Shaping a nanobody to the surface of a phosphatase

A surface that mixes charged, polar and hydrophobic groups asks two things of a binder: cover the nonpolar atoms, and give the polar ones partners in place of the water they lose. The target here, a TIGR01244 family phosphatase from Oceanospirillales, presents such a surface across loops, strands and a helix.

Target sequence: MKYQALSPRYAVAPQIEPQDVTTIKSDGFSIVICNRPDGEVDGQPSADSIRAACEEAGLTFEFCPMTGPNADPADVARLRELLQGESKIFAYCRTGNRSSVFYQLAQE

Starting nanobody: QVQLQESGGGLVQAGGSLRLSCAASGSSIRNDILGWYRQAPGKQREFVAISYKTIRVYAGSVKGRFTISRDNAKNTVYLQMNSLEPEDTAVYYCNVERGPDLYWGQGTQVTVSA

This is the structural model for those sequences.
């Protein structure tokens, strides 16, 4: 599984599968963020399937869907709160692009 | 929709520079997320940089050496690559993400010799 760190505590990735969550946990992440709305392509794992895997592994799951490069202000505020803590955050969407924009929106 | 064509790749010595271009046709990319990715032989495609409006994000391995920019009038995105090293050798792809739609270019080869 491939992901890219944007900072020591925030990484971005393309779409993951439920079975990837155990690797995400073992790499020290405690929070998983989904920036991908359900149903963008056939065969896309649902956010709920990833949420269930996260809950089973003891990770926090946040659903912050972005239909384009803009995010709900409440979701951006939530990310700012999480970034004030010490938890490592793993964010994904289709390519990782929206998750990267999400991080930068929280820095403003 | 959107068709993408990368150019500007080639052979360069370590420490050198290249500027990649990605020309878009079909419609304006002004409001889209624009990205550069690369794929080295035997490896998965990896993130390099994105641009959206004034937002620029870089992979840690290229930060400070690579610069993404865009010219909306020419419908083109650029990647300026400085201080190139052999580890930067890859096929470089641009992409455009427009809501649920994702468009990729054909790629351009960058080879950095020791």
């Amino acid at each position: 599984m491939k992901y890219q760190a944007l900072s020591p505590r925030y990484a971005v990735a393309p779409q993951i599968e439920p079975q990837d969550v155990t690797t995400i946990k073992s790499d020290g992440f405690s929070i998983v963020i989904c920036n991908r709305p359900d149903g963008e392509v056939d065969g896309q794992p649902s956010a709920d399937s990833i949420r269930a895997a996260c809950e089973e592994a003891g990770l926090t799951f946040e659903f912050c869907p972005m239909t384009g490069p803009n995010a709900d202000p409440a979701d951006v505020a939530r990310l700012r709160e999480l970034l004030q803590g010490e938890s490592k955050i793993f964010a994904y969407c289709r390519t990782g692009n929206r998750s990267s924009v999400f991080y930068q929106l929280a820095q403003e | 929709q959107v068709q993408l064509q990368e150019s500007g790749g080639g052979l360069v010595q370590a420490g050198g520079s290249l500027r990649l271009s990605c020309a878009a046709s079909g419609s304006s990319i002004r409001n889209d997320i624009l990205g550069w990715y690369r794929q080295a032989p035997g490896k998965q495609r990896e993130f390099v940089a994105i641009s959206y409006k004034t937002i620029r994000v870089y992979a840690g391995s290229v930060k400070g050496r690579f610069t993404i920019s865009r010219d909306n009038a020419k419908n083109t995105v650029y990647l300026q690559m400085n201080s190139l090293e052999p580890e930067d050798t890859a096929v470089y792809y641009c992409n455009v993400e427009r809501g649920p739609d994702l468009y990729w270019g054909q790629g351009t080869q960058v080879t950095v010799s020791a």

All structures and outcomes here are computed predictions, not measurements. Residues are numbered sequentially along each chain, not by an antibody scheme.

At the start, binder I33 lies against target P69, N97, R98 and V101, while binder E97 makes polar contacts with target T95, N97 and R98. Each mutant is compared with the parent sequence, the best design up to that point, and every swap is in the binder.

If we introduce D32→Y + A59→Y, the prediction is much tighter binding. In CDR2, A59 touches target Q4, whereas tyrosine reaches target L6 and hydrogen bonds to target S100. Binder F47 also gains contacts, though binder E46 loses its salt bridge to target K2. Position 32 in CDR1 has no stable contact in either form, so Y59 is the likelier contributor, but the swaps are not tested apart. Both enter the parent sequence.

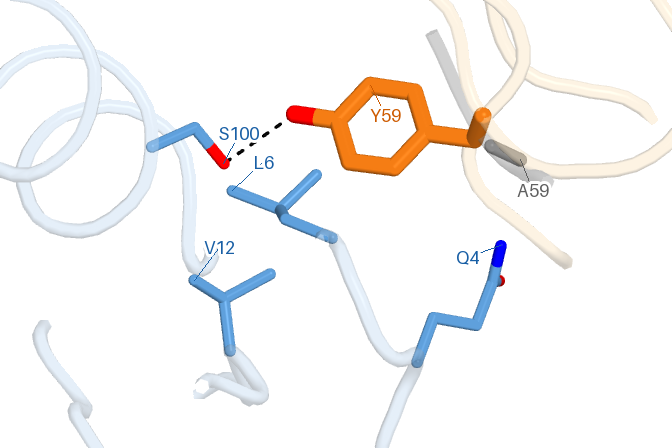
The A59→Y swap, with the old side chain gray, the new one orange, and target Q4, L6, V12 and S100 blue. In every panel, a dashed line is a polar contact in that particular model; only those that persist from model to model count as bonds in the text.

After Y59→L, the binder shows a predicted loss in affinity relative to the parent sequence. Leucine only grazes target Q4, giving up the contact with target L6 and the bond to target S100. Tyrosine's reach and hydroxyl appear useful here, and Y59 stays.

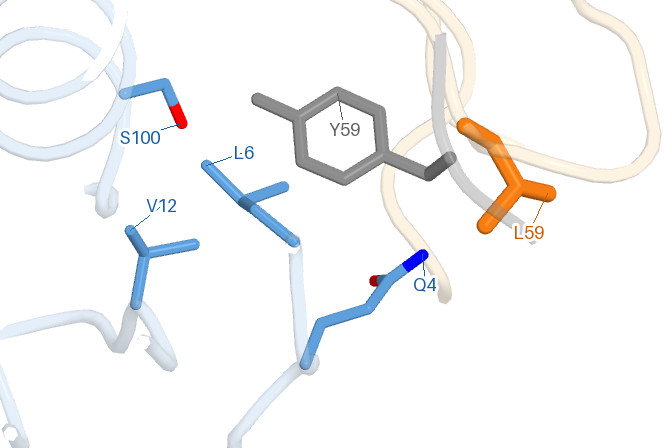
Y59→L beside target Q4, L6, V12 and S100.

Against the target, the I33→Q mutant is predicted to perform far worse than the parent sequence. This CDR1 isoleucine rests on target P69, N97, R98 and V101. A polar amide may suit that partly hydrophobic patch poorly, but the mutant cannot be placed reliably, so its contacts are unknown.

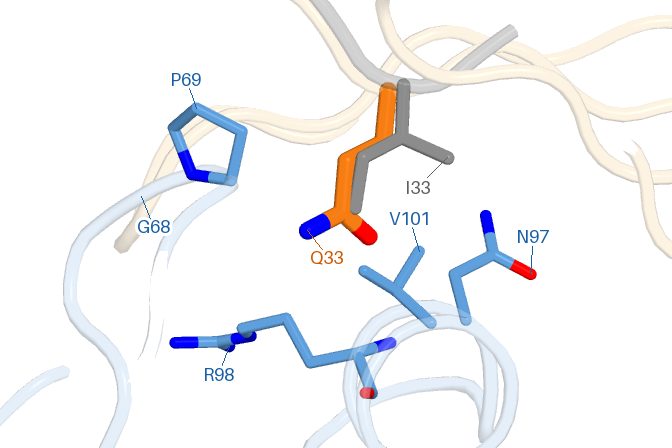
I33→Q with target P69, N97, R98 and V101.

Predicted binding, given P100→K, rises. This CDR3 position keeps its backbone hydrogen bond to target R94, and lysine adds contact with target E40, where a positive charge is plausibly welcome. Framework Y37 of the binder also gains a bond to the backbone of target T95. K100 is carried forward.

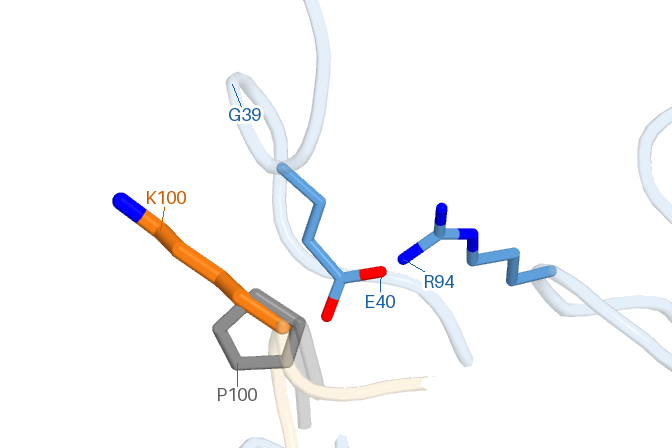
P100→K near target G39, E40 and R94.

By the model's reckoning, the L102→G mutant is a weaker binder than the parent sequence. The CDR3 leucine lies against target R94 and T95, while glycine scarcely reaches that arginine. Lost packing, perhaps with a floppier loop, is the likely cost.

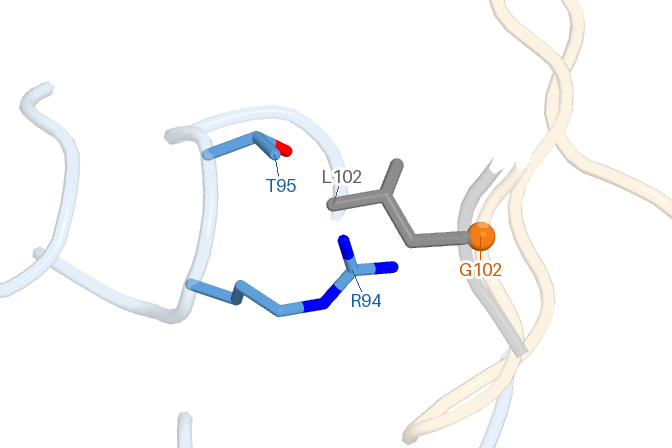
L102→G beside target R94 and T95.

If we introduce I33→V, we see much looser binding in the prediction. Valine still meets target P69, N97 and V101 but no longer reaches target R98. Since valine is also hydrophobic and branched, this position seems to need isoleucine's length as well as its chemistry.

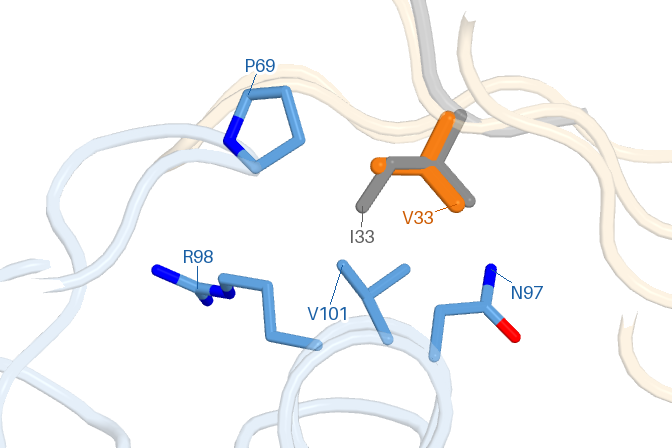
I33→V among target P69, N97, R98 and V101.

After E97→G + K100→S, the binder shows a large loss in computed affinity. These CDR3 swaps remove the carboxylate that engages target T95, N97 and R98, and the lysine that meets target E40. No dependable arrangement of the complex emerges, and the loss cannot be assigned to either swap.

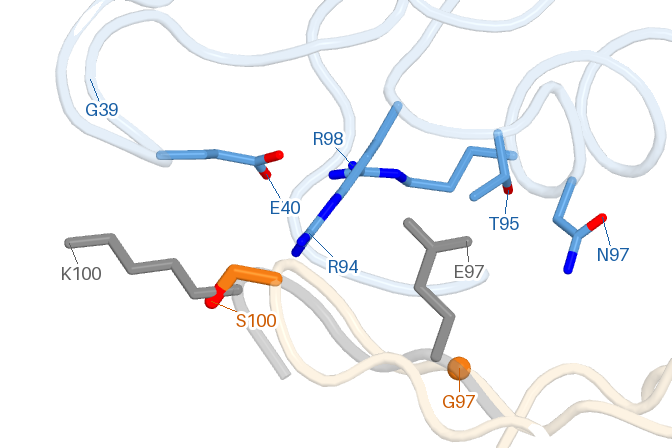
E97→G + K100→S with target E40, R94, T95, N97 and R98.

Against the target, the Y52→I + Y59→W mutant is expected to perform far worse than the parent sequence. In CDR2, I52 keeps tyrosine's contact with target P69 and adds target V101. W59 rests on target Q4, without the contacts to target L6 and S100. That echoes Y59→L and suggests that a large ring is not enough, although position 52 may share the blame.

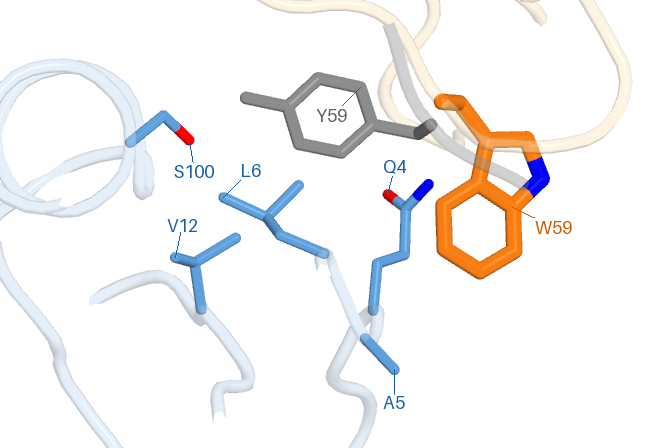
Y59→W near target Q4, L6, V12 and S100.

Modelled binding, given Y52→E + G99→H, drops sharply. E52 still touches target P69, but puts a charge beside a nonpolar ring. In CDR3, where glycine only skims the target, H99 packs against target T67 and bonds to it backbone to backbone. Binder Y37 loses its bond to target T95. Either the charge or the added bulk could be responsible.

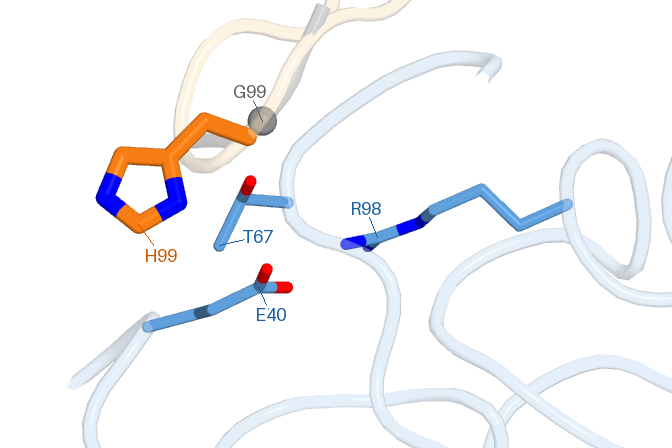
G99→H beside target E40, T67 and R98.

By the model's reckoning, the E97→D mutant is a much stronger binder than the parent sequence. Aspartate keeps the hydrogen bonds to target T95 and N97, shifts its packing from the threonine to the asparagine, and gives up the salt bridge to target R98. The backbone of binder G99 gains a bond to target R94. The shorter acid may let CDR3 settle more favorably, outweighing the lost ion pair. D97 joins the parent sequence.

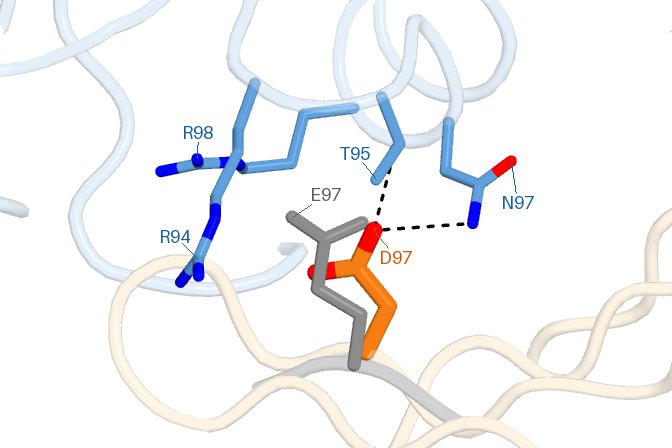
E97→D with target R94, T95, N97 and R98.

If we introduce L102→Q, much looser binding is predicted. Glutamine touches target R94 and T95 as leucine does, but the backbone bond of binder G99 moves from target R94 to target R98. Together with the glycine mutant, this suggests that position 102 needs hydrophobic bulk.

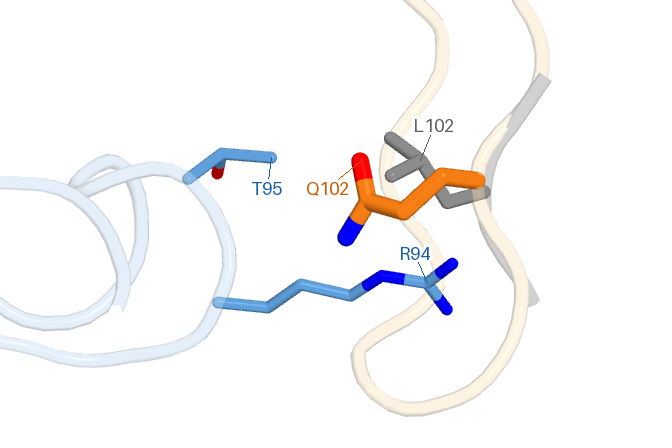
L102→Q beside target R94 and T95.

After I50→T, the binder shows a large predicted loss in affinity. This CDR2 position keeps its contact with target N97 and even adds a hydrogen bond to it, so the contacts do not explain the result. Possibly the new bond fails to repay the loss of nonpolar volume.

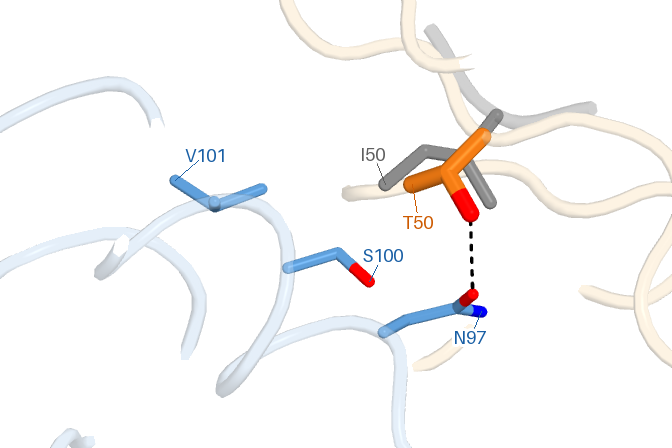
I50→T near target N97, S100 and V101.

Against the target, the I33→T + L102→E mutant performs far worse in the calculation. Polar groups replace the hydrocarbon facing target P69 and V101 in one place and target R94 and T95 in the other. The mutant's placement is too uncertain to interpret, but the outcome agrees with earlier swaps at both positions.

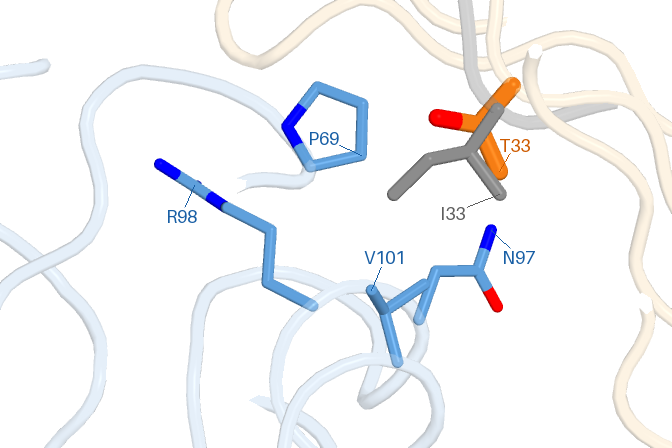
I33→T with target P69, N97, R98 and V101.

Predicted binding, given D97→T + R98→Y, falls steeply. T97 keeps a hydrogen bond to target N97 but loses the one to target T95. Binder R98 only brushes target T67, G68 and P69, whereas Y98 packs against that proline. Binder G99 trades its bond to target R94 for one to target T67, so either swap may be shifting CDR3.

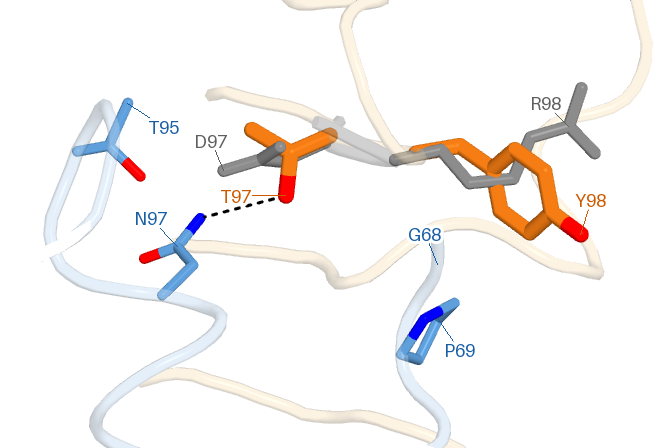
D97→T + R98→Y near target G68, P69, T95 and N97.

By the model's reckoning, the R98→K mutant is a much weaker binder than the parent sequence. The charge is conserved, and lysine, like arginine, hardly meets the loop around target T67. Direct contacts explain little, but binder G99 again loses its bond to target R94, hinting that the binder's arginine supports the shape of CDR3.

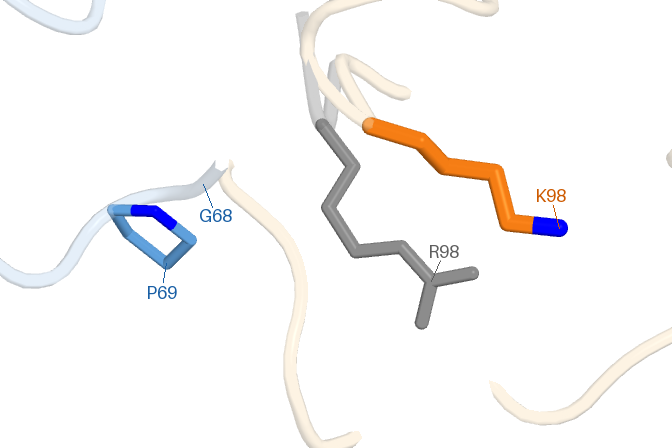
R98→K beside target G68 and P69.

If we introduce I55→L + N95→S, computed binding is much looser. In CDR2, L55 adds target S100 and V101 to isoleucine's contact with target Q104. In CDR3, S95 loses asparagine's hydrogen bond to target N97, and binder F47 parts from target V12 and G96. The added helix contacts apparently do not compensate, though neither swap is isolated.

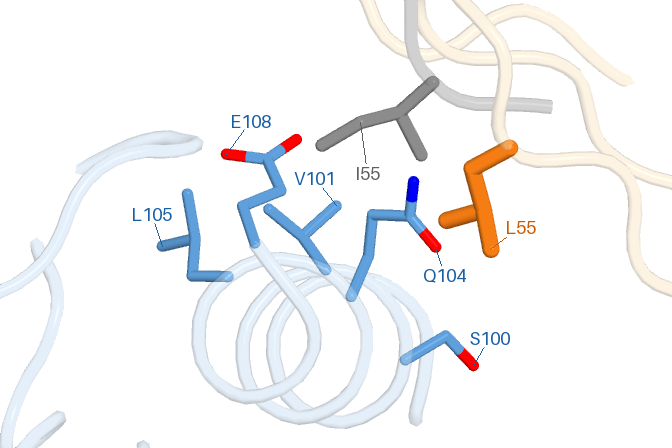
I55→L with target S100, V101, Q104, L105 and E108.

After G99→D, the binder shows a large loss in predicted affinity. Aspartate retains the backbone bond to target R94, touches target T67, bonds to the backbone of target G68 and forms a salt bridge with target R98. However, it sits near the negative charge of target E40, and binder N95 loses its bond to target N97. Repulsion may contribute, as may crowding, which would also fit the histidine mutant.

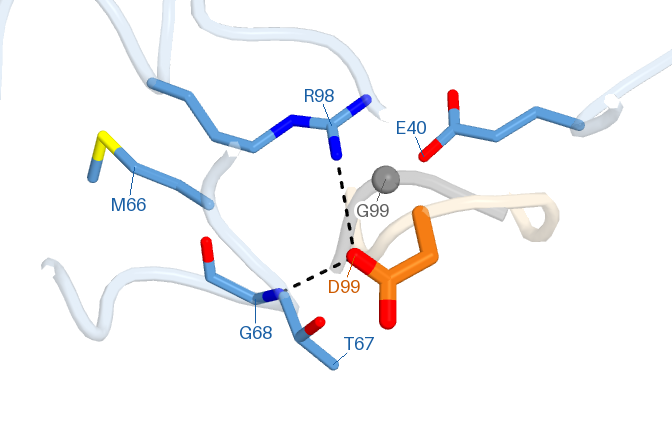
G99→D among target E40, T67, G68 and R98.

The best design overall carries D32→Y + A59→Y + E97→D + P100→K and is predicted to bind far better than the starting nanobody.

Its sequence: QVQLQESGGGLVQAGGSLRLSCAASGSSIRNYILGWYRQAPGKQREFVAISYKTIRVYYGSVKGRFTISRDNAKNTVYLQMNSLEPEDTAVYYCNVDRGKDLYWGQGTQVTVSA

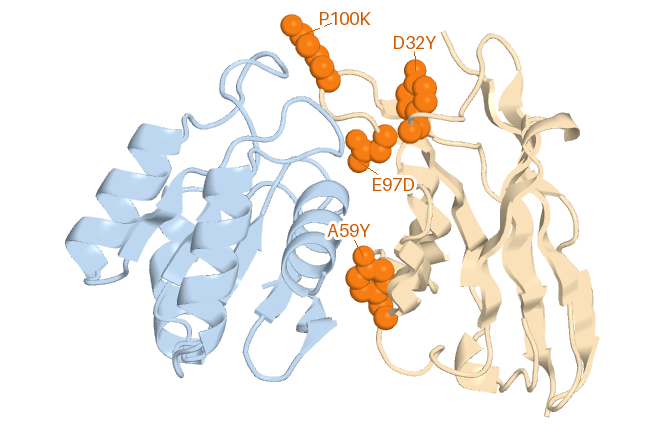
The whole final complex, with the target pale blue, the binder pale orange, and side chains that differ from the start as orange spheres.

For this target, the predictions favor a polar center flanked by closely fitted hydrophobic side chains. At the center, binder Y37, N95 and D97 hydrogen bond to target N97, with aspartate preferred over glutamate at binder position 97. The backbones of binder G99 and K100 hold target R94, and the lysine reaches target E40. Around them, the favored binder residues are isoleucine at 33 and 50, leucine at 102, and tyrosine at 59 to span target L6 and S100, with framework F47 supplying further packing.

The predictions argue against shrinking those aliphatic residues or making them polar, replacing binder R98 even with lysine, or putting an acid, and probably any bulky group, at binder position 99. An extra hydrogen bond or salt bridge does not by itself promise a predicted gain, so each is best judged alongside what happens to the neighboring contacts.